The target is a ribosomal protein eL8/eL30/eS12/Gadd45 domain-containing protein from Lactobacillaceae.

Target sequence: MTNQEKAQQLLGLVRRAGQLTTGEQFTLASIRDRSAKLVILANDASDNTLKQFRDKTASYQISLDETFTKADLSAAIGMKRTVVAIKDAGFADKLKALLS

Starting minibinder sequence: MNLTEAEDLIQEYLESGDPRIRERILRFLSSDPKYAPALAAFEEYLKGKIDQEDFVARFARILEEIRRRYQ

Here is the predicted structure of the unmutated complex.
Amino acid sequence: MTNQEKAQQLLGLVRRAGQLTTGEQFTLASIRDRSAKLVILANDASDNTLKQFRDKTASYQISLDETFTKADLSAAIGMKRTVVAIKDAGFADKLKALLS
Amino acid sequence: MNLTEAEDLIQEYLESGDPRIRERILRFLSSDPKYAPALAAFEEYLKGKIDQEDFVARFARILEEIRRRYQ
């Protein structure tokens, strides 16, 4: 398996463990309160969405990954989503290592 | 339905305004007294007492407290 495929499998586990927040509004909230440890943003999101999350994560010093398309991210978590946040530091570190 | 699925339904409701989704959320939040603060926040949002950003922030905090407290 490629590292991207391993990261996709891990995202499914993160969701089942209750450590995944999905959707633009809940992800923004998790950035603002610093509970987000890693934000994964679909690289084919609209220009406005890309700017919003790039700016917000940079401002709050939250790690941002843009490796996945919306299709790949949605398949990994089993629902259509443009952006997710990982709340657990351990899962976030493992995902960063796979996606680096 | 679990708390992660309830969060997902809230996000869908905020995007669509679909009354069927609203009713599913209300049914779940009414099903157990531990969800009462989350139900109250959602009802205040539905009444226009708090805006979407304030509702989302409050709802997320309440769910985290429920997860911590009731495992």

All structures and outcomes here are computed predictions, plausible but untested by experiment.

## D8E

The first swap lengthens D8, in the binder's helix 1, by one carbon. The starting design has no reliable placement on the target, so we cannot say what D8 touches. Is predicted binding better after D8E, or not?

Better, yes, and by far. E8 forms a salt bridge with target R15, rests against target M79 and makes a backbone hydrogen bond to target R81. The extra length probably brings the negative charge within reach of R15. This becomes the working design.

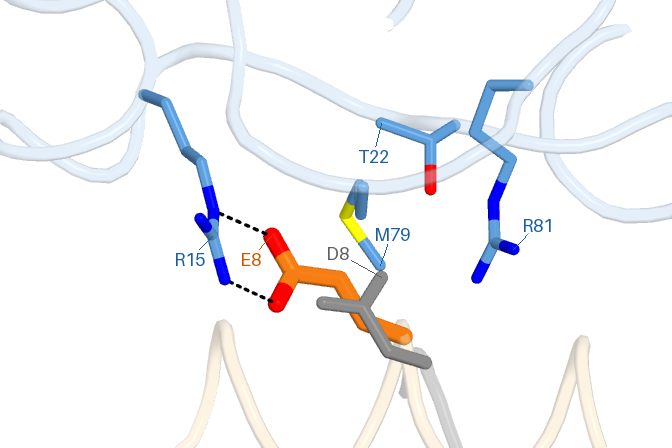
D8E beside target R15, T22, M79 and R81, with the old side chain gray, the new one orange and target residues blue. In every panel, a dashed line is a polar contact in that particular model; the text follows the consensus of the predictions, so the two can differ.

## T4L+E15K

In helix 1, binder T4 lies against target G18, and binder E15 grazes target E24. Does T4L+E15K make this binder stickier in the model?

No, far less sticky, and the working design stays. The variant cannot be placed reliably, so no new contacts explain the loss. Leucine may crowd the target loop, or lysine may repel the target's arginines, but the pair leaves the cause open.

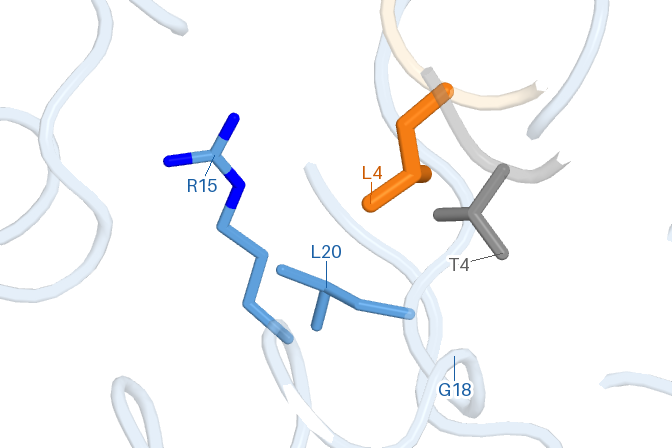
T4L with target R15, G18 and L20.

## Q11H+V56A

Binder Q11 nestles against target G23, Q25 and F26, hydrogen bonding to the backbone of Q25 and F26. Binder V56, in helix 4, also meets target Q25 and F26. Would you rate Q11H+V56A as positive, negative or null for predicted affinity?

Negative, most likely, and strongly so. No dependable complex emerges, and neither swap is kept. Histidine may miss glutamine's hydrogen bonds, and alanine offers less nonpolar surface than valine; either could be responsible.

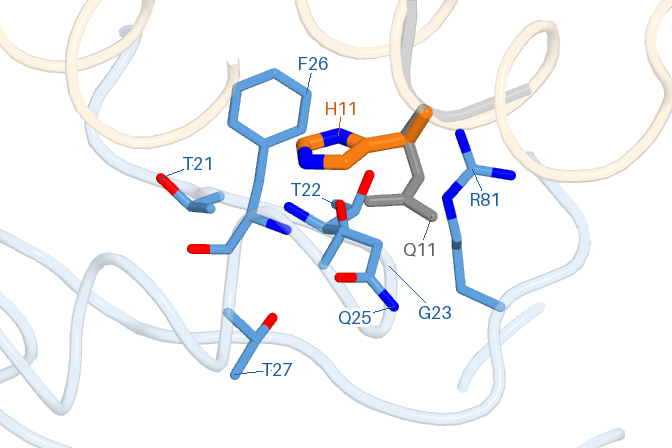
Q11H, overlaid on the earlier design's pose, near target G23, Q25 and F26.

## I10A

Binder I10, in helix 1, leans on target F26. Is binding expected to be better after I10A, or not?

Much better, yes, and I10A joins E8 in the working design. A10 still touches target F26, while binder Q11 now also meets target R81 and adds a hydrogen bond to target Q25. Perhaps the branched isoleucine holds the aromatic ring too far out, and a methyl group lets the helix settle.

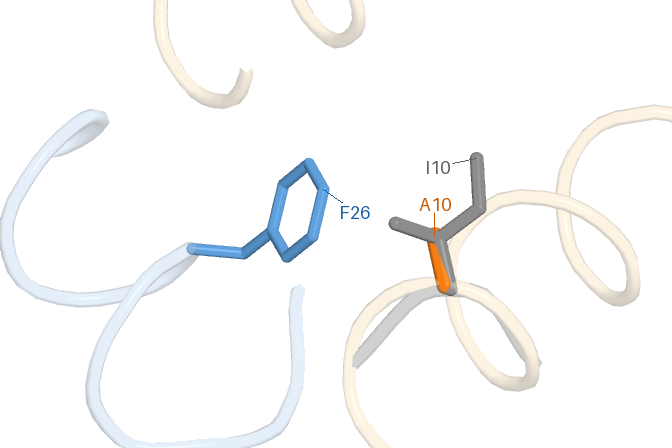
I10A next to target F26.

## Q11W

Binder Q11 now touches target G23, Q25, F26 and R81, with its hydrogen bonds to the target backbone intact. Does Q11W make the modelled binder stickier to the target?

No, much less sticky, so Q11 stays. The model finds no trustworthy arrangement, and this time a single swap is responsible. Glutamine's slim amide can both donate and accept hydrogen bonds, whereas tryptophan's bulky ring probably neither fits the space nor satisfies the target backbone.

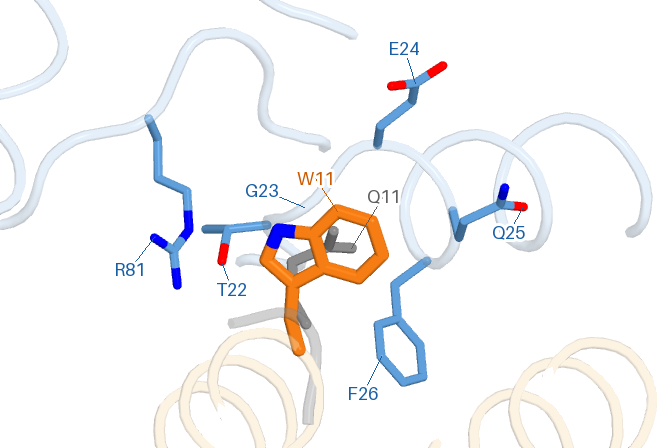
Q11W among target G23, Q25, F26 and R81.

## R67K

Binder R67, in helix 4, hydrogen bonds to the backbone of target A17 and lies against target G18. Is R67K positive, negative or null for computed affinity?

Null, most likely, and the working design keeps R67. K67 only brushes target G18 and lacks the hydrogen bond. That bond therefore seems to contribute little.

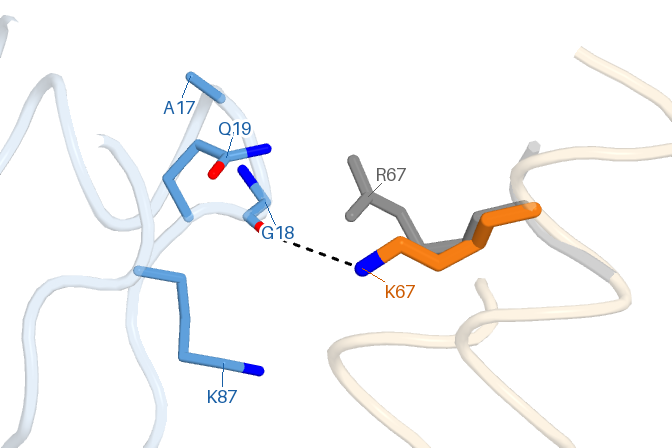
R67K with target A17, G18, Q19 and K87.

## T4P

In the working design, binder T4 only skims target R15, G18 and L20. Is modelled binding better after T4P, or not?

Not better; essentially unchanged, so T4 remains. P4 sits against target G18. Proline usually disrupts the middle of a helix, but it is probably tolerated here because the first turn does not need the backbone NH that proline lacks.

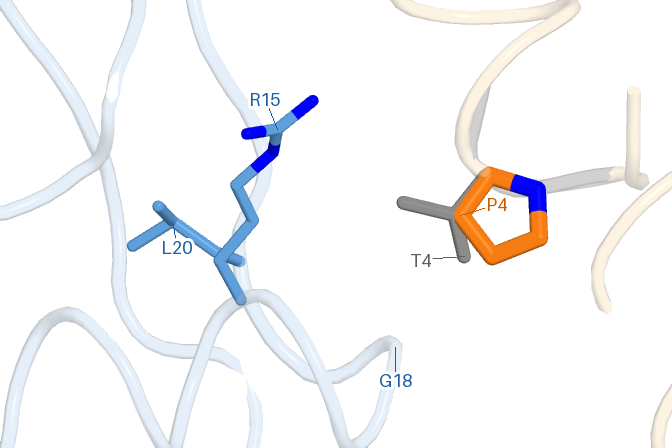
T4P near target R15, G18 and L20.

## A10W+E64Q

Binder A10 touches target F26, and binder E64, in helix 4, forms a salt bridge with target K87. Should we expect A10W+E64Q to make this binder stickier?

No, it is predicted to be far less sticky, and both swaps are dropped. The variant has no convincing placement. Since shrinking position 10 helps, crowding by tryptophan is a reasonable suspicion, though the loss of charge at position 64 is not tested separately.

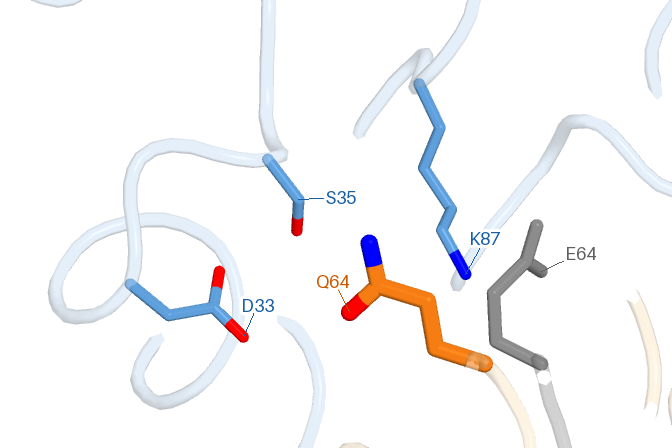
E64Q with target D33, S35 and K87.

## Q11Y+F59V

Binder Q11 holds the backbone of target Q25 and F26, while binder F59 meets F26 from helix 4. How does Q11Y+F59V rate for predicted affinity: positive, negative or null?

Negative, most likely, by a wide margin, and the working design stands. With no reliable complex to inspect, we can only infer: tyrosine may be too large for glutamine's place, and valine may leave a gap beside target F26.

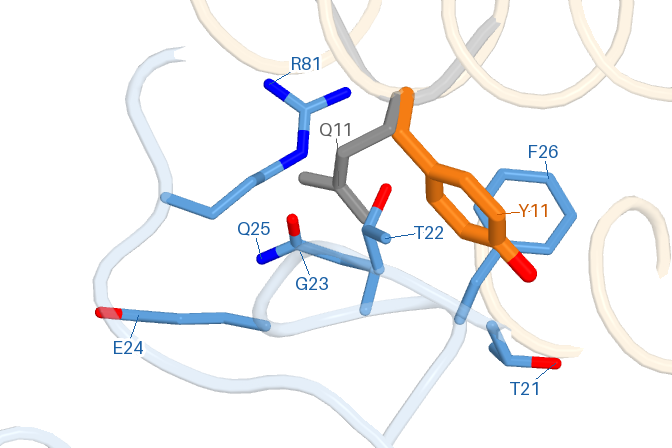
Q11Y, superimposed on the earlier design's pose, near target G23, Q25, F26 and R81.

## E12D+E15D

In helix 1, binder E12 forms a salt bridge with target R81, and binder E15 lightly contacts target E24 and Q25. Is computed binding better after E12D+E15D, or not?

Better, yes, and both swaps enter the working design. D12 keeps the bridge to target R81 and D15 now grazes that arginine, while the bridge from binder E64 to target K87 disappears. The shorter acids may gather negative charge near target R81 or ease repulsion from target E24, but neither swap can take the credit alone.

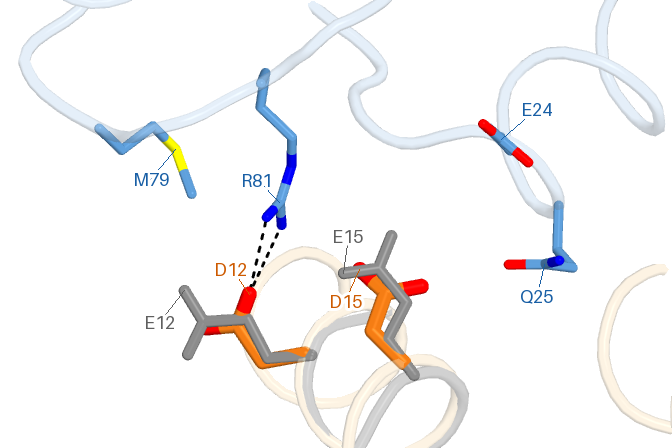
E12D+E15D with target E24, Q25, M79 and R81.

## E8M+Q11Y

Binder E8 pairs with target R15 and contacts target M79 and R81; binder Q11 bonds to the backbone of target Q25 and F26. Does E8M+Q11Y make the binder stickier in the model?

No, far less sticky, and neither swap carries forward. No clear binding position remains. Methionine cannot form a salt bridge and tyrosine lacks glutamine's amide, so either or both of these polar anchors may be lost.

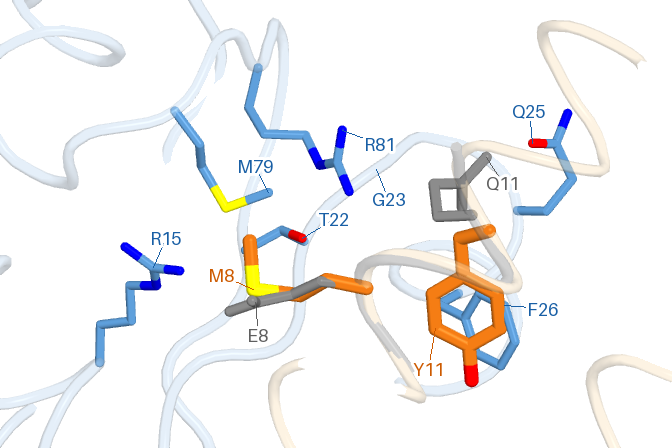
E8M+Q11Y, laid over the earlier design's pose, with target R15, Q25, F26, M79 and R81.

## D12N

Binder D12 pairs its charge with target R81. Would you call D12N positive, negative or null for modelled affinity?

Null, most likely, so D12 stays. The neutral N12 hydrogen bonds to target R81, and binder E64 regains its bridge to target K87. A polar contact may be enough at position 12, although the regained bridge could mask a small cost.

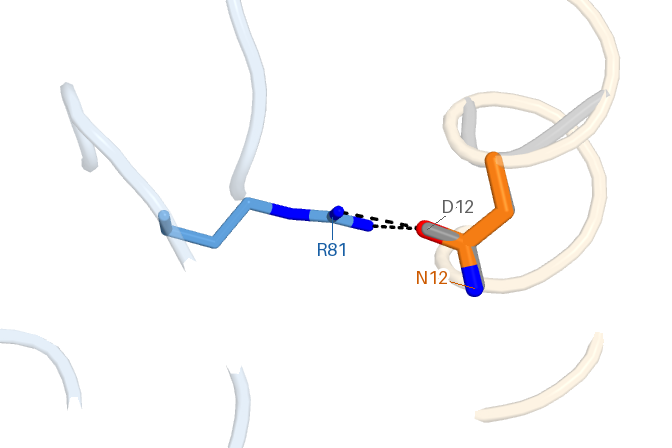
D12N beside target R81.

## A10N+V56F

Binder A10 and V56 both meet target F26, and V56 also touches target Q25. Is predicted binding better after A10N+V56F, or not?

It is much worse, and the working design is unchanged. The model cannot settle on a complex. Asparagine puts a polar group against an aromatic ring, and phenylalanine adds bulk where space may be tight; either could spoil the fit.

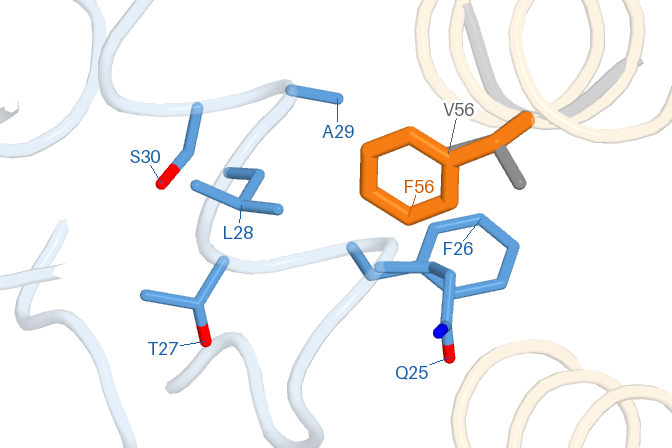
V56F, overlaid on the earlier design's pose, near target Q25, F26 and A29.

## R67Y

Binder R67 now rests on target G18 and hydrogen bonds to its backbone. Is R67Y predicted to make this binder stickier?

No, about equally sticky, and R67 is retained. Y67 just brushes target A17, and the bridge from binder E64 to target K87 returns. As lysine and tyrosine both serve about as well as arginine, this position is probably peripheral.

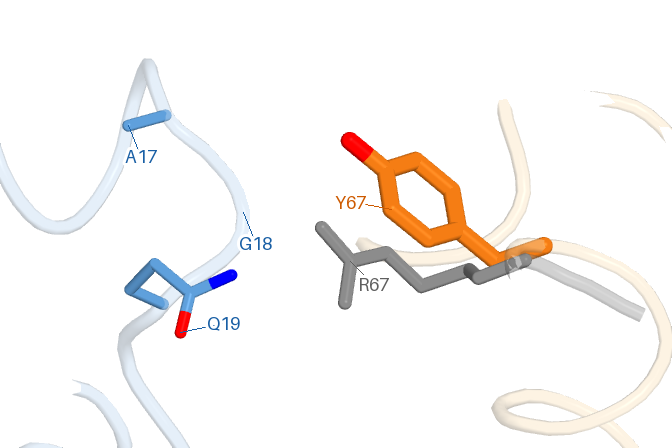
R67Y with target A17, G18 and Q19.

## E7F

Binder E7, in helix 1, lies alongside target F26. Would you rate E7F as positive, negative or null for expected affinity?

Negative, most likely, so E7 stays. F7 still touches target F26, and binder E64 again bridges to target K87, so the contacts do not explain the decline. Possibly the rigid ring fits less comfortably than a flexible glutamate, or the negative charge is missed.

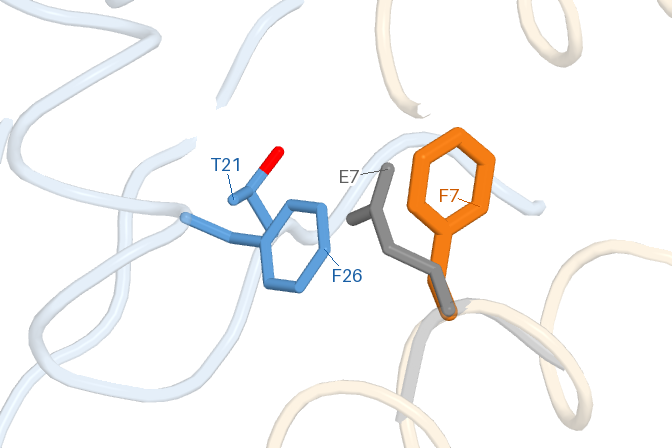
E7F beside target T21 and F26.

## E8Y+D12I

Binder E8 bridges to target R15 and contacts target M79 and R81, while binder D12 bridges to R81. Is modelled binding better after E8Y+D12I, or not?

It is far worse, and neither swap is kept. Y8 lies against target M79 and R81 without the salt bridge or backbone hydrogen bond, and I12 makes no lasting contact. Binder Q11 also loses target R81, binder L14 loses target Q25, and binder E53 loses its bridge to target R32. Replacing both acids with bulkier, uncharged residues seems to unsettle the wider interface.

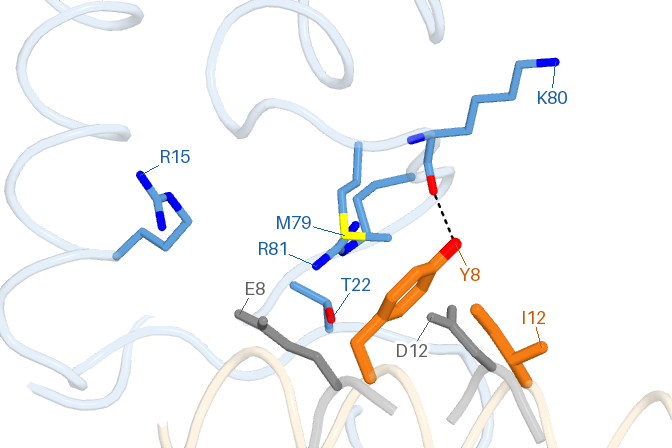
E8Y+D12I with target R15, M79 and R81.

## What this target wants

The best design overall carries D8E+I10A+E12D+E15D. It is predicted to bind far better than the start, with a confidently modelled interface.

Final sequence: MNLTEAEELAQDYLDSGDPRIRERILRFLSSDPKYAPALAAFEEYLKGKIDQEDFVARFARILEEIRRRYQ

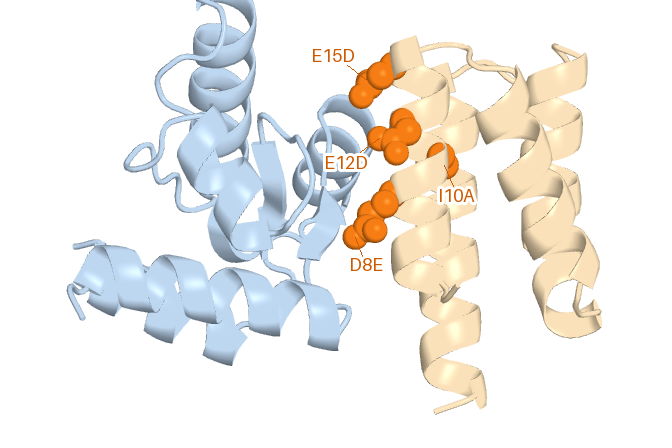
The whole final complex, with the target pale blue, the binder pale orange and side chains that differ from the start as orange spheres.

The predictions favor a binder that surrounds target F26 without crowding it. Binder E7, A10 and Q11 approach from helix 1, and V56, F59 and A60 from helix 4. Position 10 does best with a small nonpolar side chain, and position 7 prefers glutamate to phenylalanine. The nonpolar V56 and F59 look worth keeping, though neither is changed alone. Nearby, binder L14 and Q52 cover target Q25, and binder E53 pairs with target R32.

They also favor precisely placed polar groups on the binder: glutamate at 8, long enough to reach target R15, and glutamine at 11 for the backbone of target Q25 and F26. At 12, a short acid or amide suits target R81, with aspartate alongside at 15. Binder position 67 tolerates lysine or tyrosine, and position 4 tolerates proline.

The predictions argue against rings at binder position 11, most clearly tryptophan. On the less certain evidence of paired swaps, they also discourage added bulk at 10 or 56, lysine at 15 and loss of the charge at 8.